Side-chain changes in a minibinder against a MerR family regulator

The target was a MerR family transcriptional regulator from Gammaproteobacteria.

Target sequence: MDRLLSLSQAARIVGVPRRLLQQHIQEGRIDAFEGHIRVSELRKAYPEADSERSGMVEKVNRIREAAVFKATRDCRPNVDHLATELQRARVEVARLQDELHSYRTLAAETEERLLTLQEQCDARQAMMLGTLVGWFMNQLKLREPS

Starting binder sequence: SMSEEQRRRAEEAKSFFRKAIESLKREIAASGGKDEPLLSLLRNAEKSYSILREDVARSIPVLPALVKEIKRVFSLFA

Computed backbone of the complex, before any changes:
Amino acid sequence: MDRLLSLSQAARIVGVPRRLLQQHIQEGRIDAFEGHIRVSELRKAYPEADSERSGMVEKVNRIREAAVFKATRDCRPNVDHLATELQRARVEVARLQDELHSYRTLAAETEERLLTLQEQCDARQAMMLGTLVGWFMNQLKLREPS
Amino acid sequence: SMSEEQRRRAEEAKSFFRKAIESLKREIAASGGKDEPLLSLLRNAEKSYSILREDVARSIPVLPALVKEIKRVFSLFA
């Protein structure tokens, strides 16, 4: 899972000043997304922070939980907290879409190649391939509503 | 497995969006329905929730399972 972190959270996790992290982003050494840094980018830039058993992902979760708790105690507006959590959830949806992208590409390429092969086959081979194509299309249809 | 993990993540996200949208609608009603920052958050949340329900959650069981079934069917010709 590739979570997004605020600059302050990222700096805390890797143990560097926030100013230095910003400098590295400006220098192009770390890629930032809407004022946030992906954990995978942070792992690449600071690999020593990820070498422990309780690696960077667990540290991210603990700091996120502490930041939410502290913000609530500091009387941050309820709307700001909800907006932060909503942004994190929107990023998670985008991550899930990205993870599924390769399967969509494969399915589309498979369909195209099967149809192309069907055109190139003799009548017997085309009938066998037509059965496979029919099965493939039926599988997509059966699973699409669910 | 990756498919089971993705399903769990999608279900957790769906639960969160459902509650968040309900909360936003209550806050908007309490504020008189004209709070543009809240209306913007609701629109964004509903858009992401729609993508999650219509695209992501429906694709998670279909696409990996389809690849697995293709491999199984092809292995019968070997």

Nothing here rests on measurement; every structure and every effect on binding was predicted.

Mutant 1. The starting binder received Q6→E in its first helix and I70→M in its second. Q6 had touched target L96 and hydrogen-bonded to E99, while I70 had rested against target F136. Predicted binding strength shrank sharply, and the start remained the running best. No reliable pose emerged. Repulsion between the new glutamate and target E99 was a plausible cause.

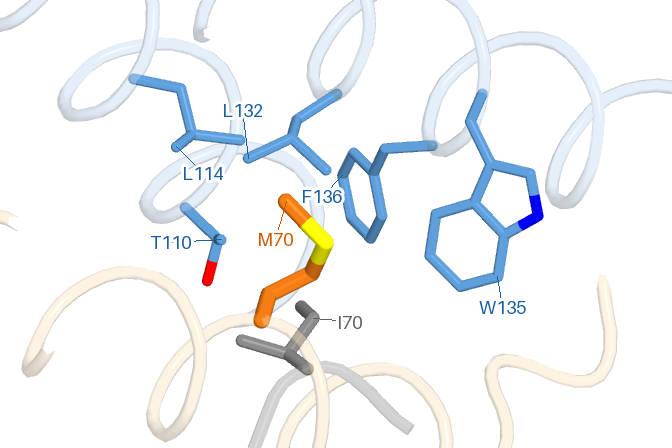
I70→M near target T110, L114, L132, W135 and F136, with the old side chain gray, the new one orange and target residues blue. Throughout, dashed lines are the polar contacts of just the one model drawn; some don't hold up in repeat predictions, and the text doesn't count them.

Mutant 2. I51→R and L66→G altered the second helix, where I51 had met target V93 and Q97, and L66 had nestled among target W135, F136, Q139 and L140. The pair was predicted to be highly unfavorable. The binder could not be placed with confidence, perhaps because glycine both removed a nonpolar anchor and loosened the helix.

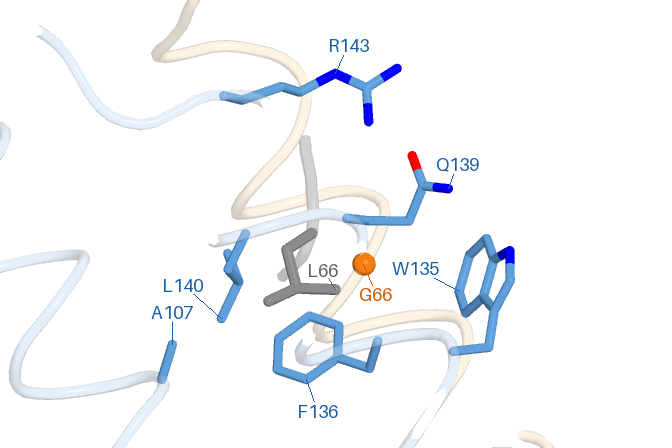
L66→G among target W135, F136, Q139 and L140.

Mutant 3. F16→P replaced a first-helix ring that lay on target E85, L86 and A89, and P64→Y replaced a second-helix contact with target Y103. Modelled engagement fell far below that of the running best. No dependable complex resulted. Proline lacks the backbone hydrogen that a helix uses for bonding, so it may have distorted the first helix.

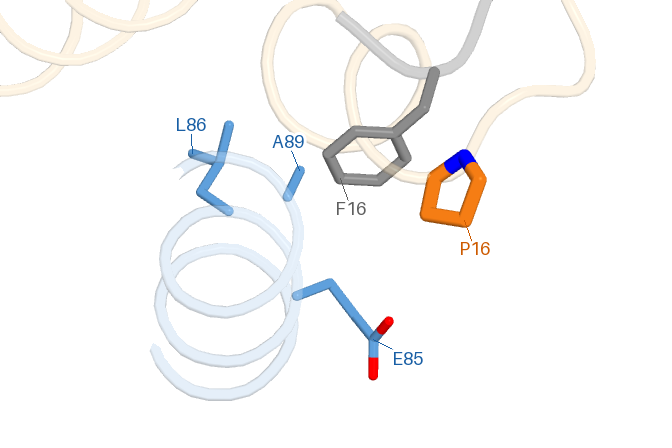
F16→P, laid onto the earlier design's pose, beside target E85, L86 and A89.

Mutant 4. S48→D was paired with I70→M in the second helix. S48 had hydrogen-bonded to target R90, and I70 had touched target F136. Predicted binding strength grew, and this mutant became the running best. D48 formed a salt bridge with target R90, while M70 reached target T110 as well as F136. Charge pairing, methionine's flexible reach or both could have helped. The result also pointed to Q6→E as the likelier liability in mutant 1.

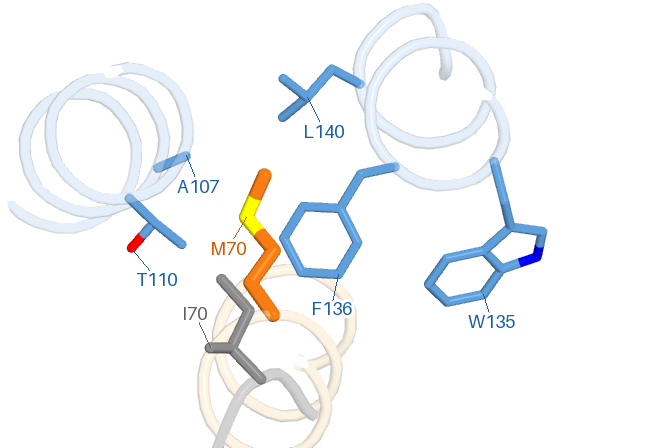
I70→M among target A107, T110, W135, F136 and L140.

Mutant 5. P64→V and F74→D changed the second helix, where P64 had leaned on target Y103 and F74 had grazed target R113 and L114. In the prediction, the combination was strongly unfavorable. Its pose was uncertain, leaving no contacts to interpret, although aspartate is a poor helix former and offers little of a ring's nonpolar surface.

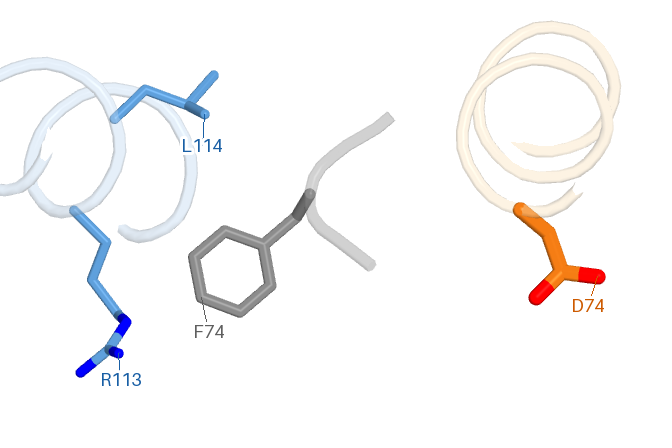
F74→D, laid onto the earlier design's pose, near target R113 and L114.

Mutant 6. A10→W enlarged a first-helix residue that had just reached target L96, and D48→E lengthened the acid paired with target R90. Computed engagement was greatly reduced relative to the running best. No trustworthy pose was found. Tryptophan may have crowded the interface, or the longer acid may have fitted the arginine poorly.

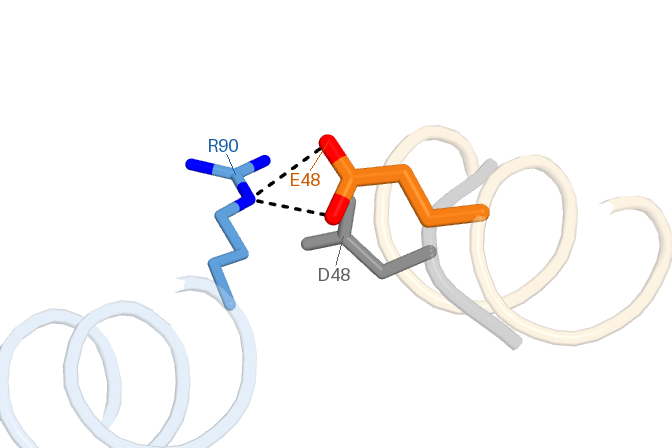
D48→E beside target R90.

Mutant 7. A20→V came with R58→P. In the first helix, A20 had brushed target L82 and L86; in the second, R58 had made no lasting target contact. Expected binding strength rose, and both changes entered the running best. V20 settled against target L86, suggesting that a slightly larger nonpolar group filled spare room. P58 stayed clear of the target, but contacts shifted elsewhere, so an indirect contribution remained possible.

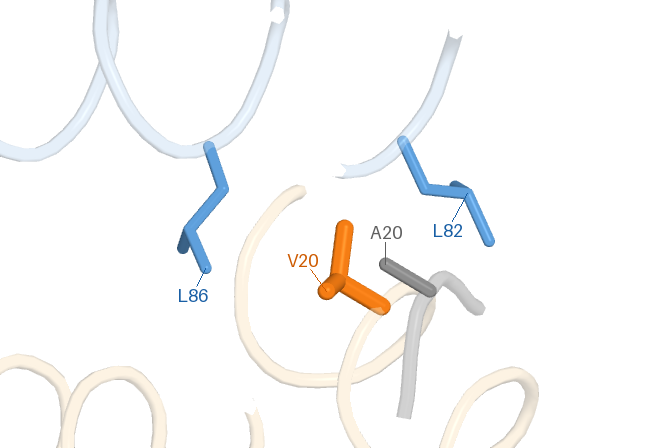
A20→V beside target L82 and L86.

Mutant 8. F17→D and L66→A altered both helices. F17 had covered target L86, A89, R90 and V93, and L66 had sat among target W135, F136, Q139 and L140. The modelled effect was very unfavorable. D17 only skimmed target L86, and A66 scarcely reached target L140. The loss of nonpolar packing at either patch, or both, was the probable cause.

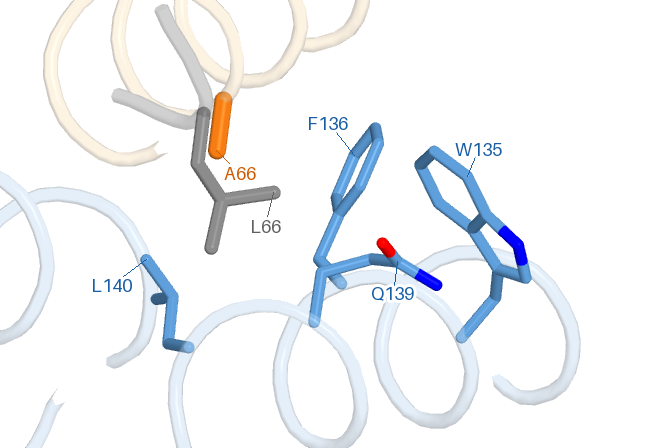
L66→A among target W135, F136, Q139 and L140.

Mutant 9. R9→E reversed a first-helix charge that had formed salt bridges with target E92 and E99 while lying on L96. V73→I enlarged a second-helix contact with target L132 and F136. Predicted engagement dropped far beneath that of the running best. No pose was convincing. An acid facing the target's glutamates was the likelier problem, though crowding by isoleucine could not be excluded.

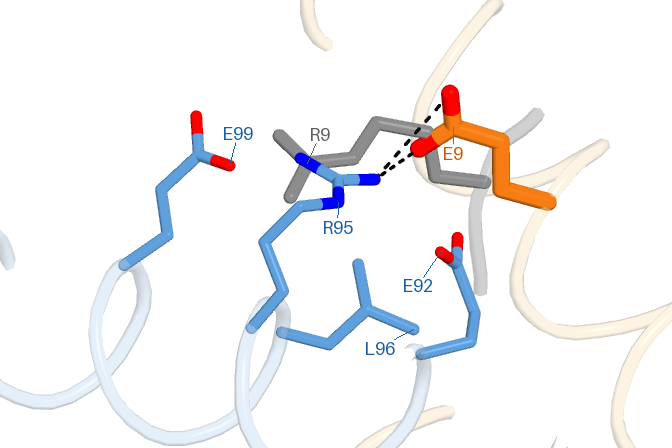
R9→E near target E92, R95, L96 and E99.

Mutant 10. S23→T altered a marginal first-helix contact with target L82, and M70→I restored the original residue where methionine now spanned target A107, T110, E111, L114, F136 and L140. Computed binding strength declined. The pose shifted, T23 had no stable partner, and I70 retained only target T110 and F136. This suggested that unbranched methionine fitted the pocket better, although the threonine may have shared the blame.

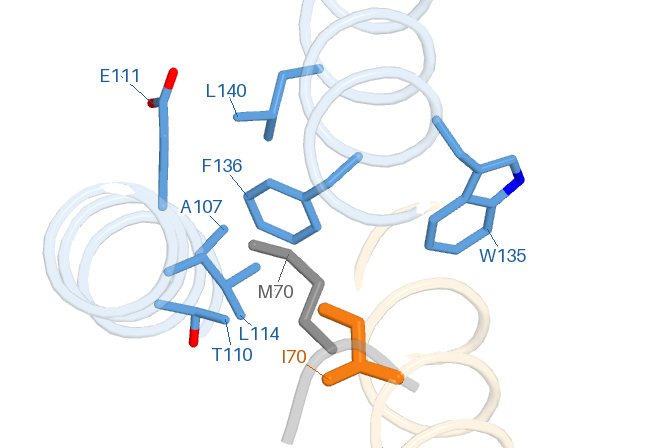
M70→I among target A107, T110, E111, L114, F136 and L140.

Mutant 11. S3→T and S15→D replaced first-helix serines that had no persistent contact with the target. The pair was predicted to be favorable and was carried into the running best. T3 only brushed target Y103, and D15 found no steady partner. Elsewhere, binder Q6, R9 and V56 gained packing while other contacts lapsed, so the contacts did not clearly explain the gain.

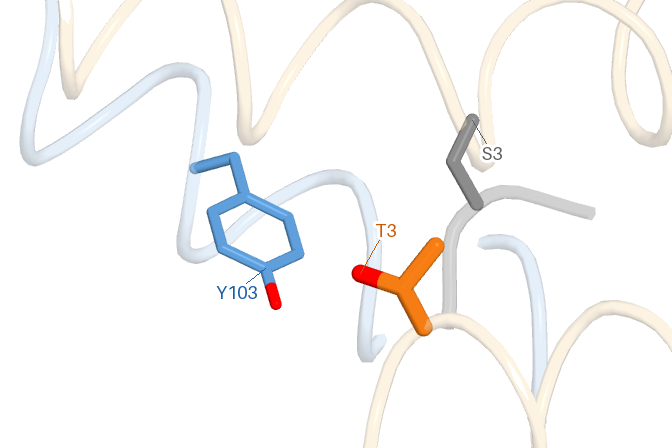
S3→T near target Y103.

Mutant 12. F17→D was combined with P64→T. F17 had pressed against target L86, A89 and V93, and P64 against target Y103. Relative to the running best, modelled engagement was much reduced. D17 hardly reached target A89, and T64 held no steady contact. As in mutant 8, a short, charged side chain seemed ill suited to the nonpolar surface that F17 had covered.

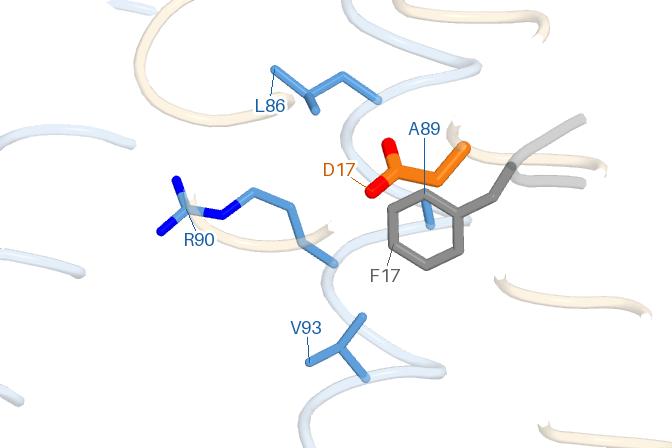
F17→D beside target L86, A89, R90 and V93.

Mutant 13. E27→Y in the first helix and A78→F at the binder's C terminus introduced aromatic rings. E27 had lightly touched target N78 and L82, and A78 had grazed target L117. Predicted binding strength shrank. In a shifted pose, Y27 lay on target C75, R76 and P77, F78 had no stable partner, and binder F17 and L38 lost target V93 and V79, respectively. New contacts at the rim apparently came at the expense of established ones.

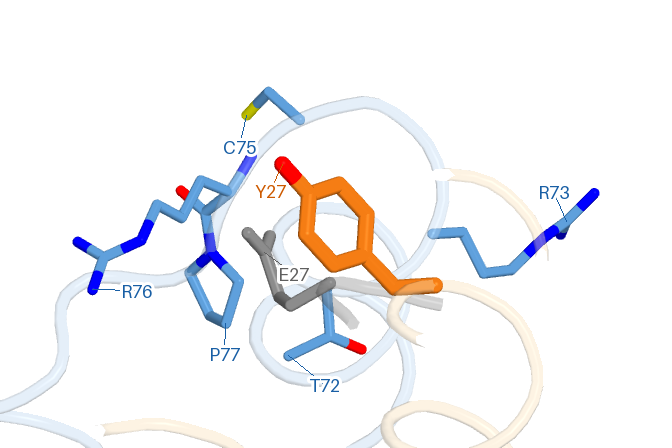
E27→Y near target C75, R76 and P77, with the old binder laid onto the new pose.

Mutant 14. E27→A shortened the residue bordering target N78 and L82, while M70→K put a charge where methionine had met target A107, T110, E111, L114 and F136. The computed effect was severely unfavorable. No credible pose emerged. Despite the nearby target E111, the pocket was probably too nonpolar to accommodate lysine's charge.

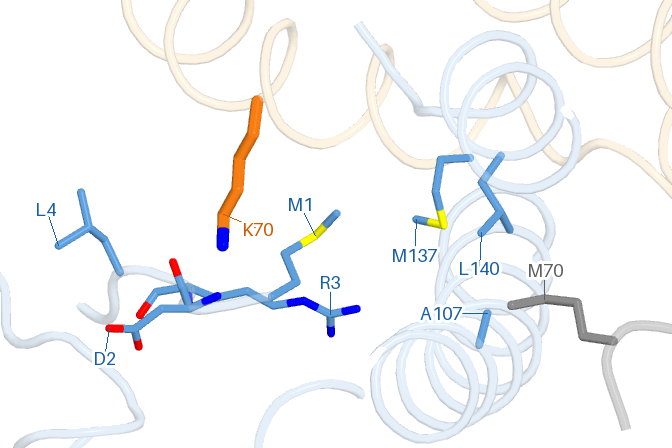
M70→K, laid onto the earlier design's pose, with target residues including A107, M137 and L140.

Mutant 15. A45→R and L63→V lay in the second helix, where A45 had abutted target L86, and L63 had reached target L100, Y103, R104 and R143. Expected engagement was far poorer than for the running best. The binder's placement was unresolved. Arginine may have been too bulky for alanine's niche, and valine too short to span leucine's.

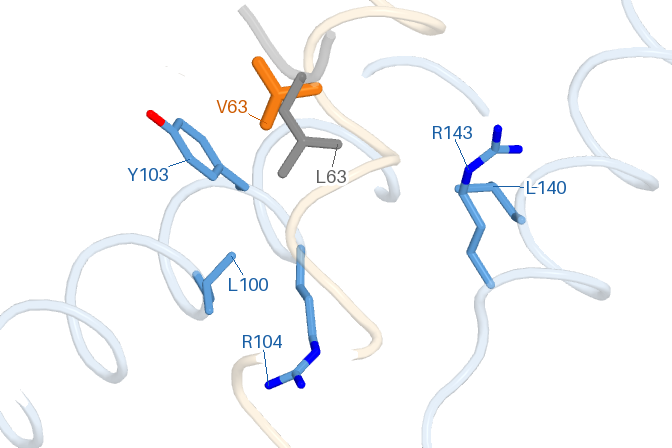
L63→V among target L100, Y103, R104, L140 and R143.

Mutant 16. P64→L accompanied F74→Q. P64 had touched target Y103, and F74 by now lay against target R113, L114 and L117. Modelled binding strength fell steeply. Neither replacement kept a steady target contact. Polar glutamine was presumably a poor match for the target's leucines, and removing proline may have altered the local shape of the helix.

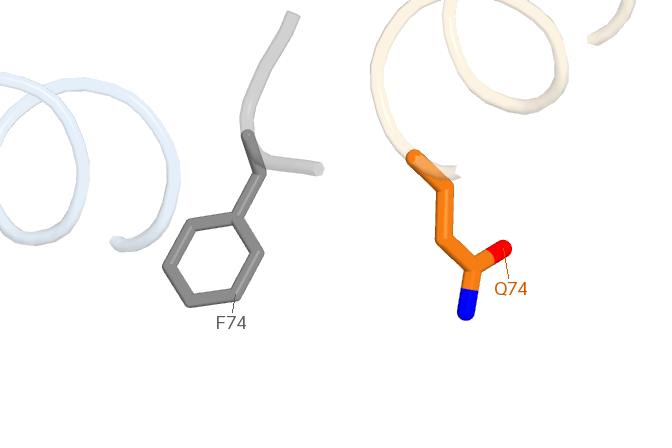
F74→Q, with the old binder laid onto the new pose.

Mutant 17. F17→L and L66→M exchanged nonpolar residues for other nonpolar ones. F17 had covered target L86, A89 and V93, and L66 had met target W135, F136, Q139 and L140. The prediction was highly unfavorable. L17 kept only target A89, and M66 lost target W135. Shape therefore seemed to matter as well as hydrophobicity, at one site or both.

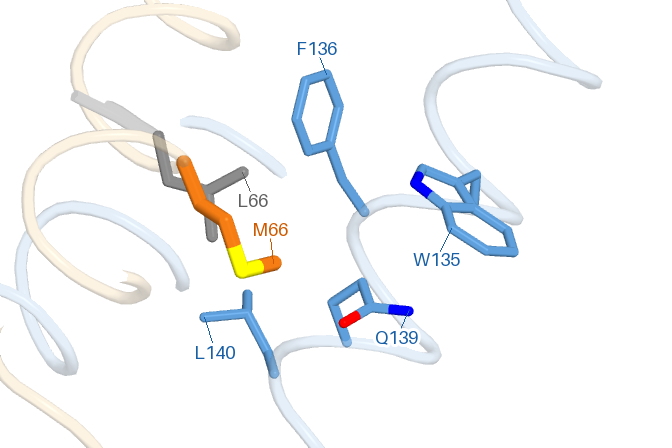
L66→M among target W135, F136, Q139 and L140.

Mutant 18. V67→M and E69→Q changed the second helix, where V67 had rested on target Y103 and A107, and E69 on target F136. Computed engagement was sharply reduced relative to the running best. M67 reached target L106, A107, T110 and F136, but Q69 lost contact, and binder M70 gave up target A107 and E111. The neighboring methionines may have competed for the same space.

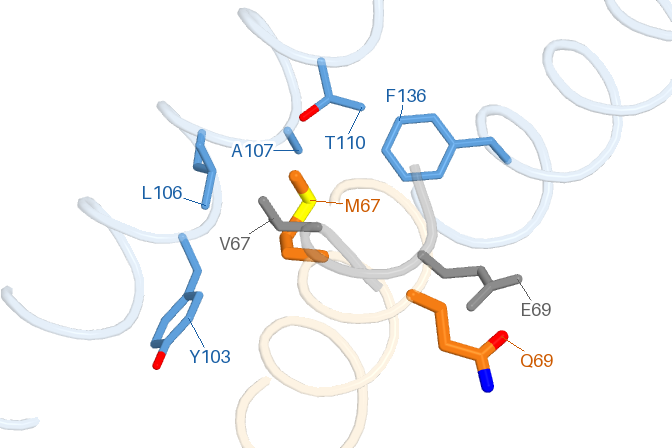
V67→M and E69→Q near target Y103, L106, A107, T110 and F136.

The best design overall was mutant 11, which carried S3→T, S15→D, A20→V, S48→D, R58→P and I70→M. It was predicted to bind far better than the start, and its interface was modelled with confidence.

Final binder sequence: SMTEEQRRRAEEAKDFFRKVIESLKREIAASGGKDEPLLSLLRNAEKDYSILREDVAPSIPVLPALVKEMKRVFSLFA

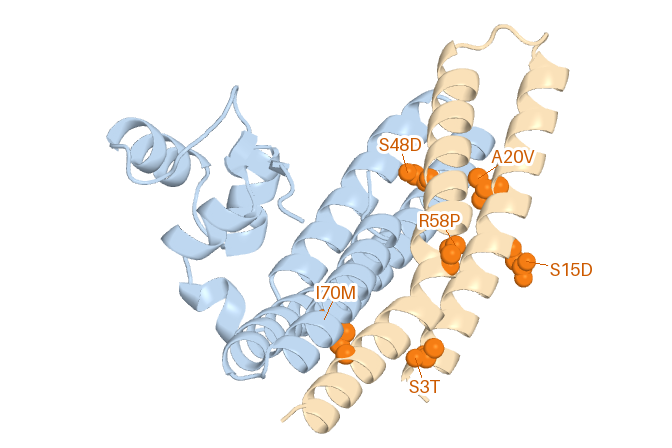
The whole final complex, with the target pale blue, the binder pale orange and the side chains that differ from the start as orange spheres.

The predictions favored a closely fitted nonpolar face along both binder helices. Aromatic F16 and F17 covered the target from E85 to V93, L63 and P64 met target Y103, and L66 lay against target W135 and F136. Flexible, uncharged M70 filled the pocket around target T110, with compact V67 beside it, and F74 covered target L114 and L117. The favored polar residues complemented their partners: basic R9 faced target E92 and E99, neutral Q6 hydrogen-bonded to target E99, and the short acid D48 paired with target R90.

The predictions disfavored mutants that shortened, reshaped or charged the nonpolar anchors, set acids against the target's glutamates, or added bulk at binder positions 10, 27, 45 or 67. Because changes always came in pairs, each preference remained an inference. Every replacement of P64, for example, fared poorly, but each coincided with the loss of a binder phenylalanine.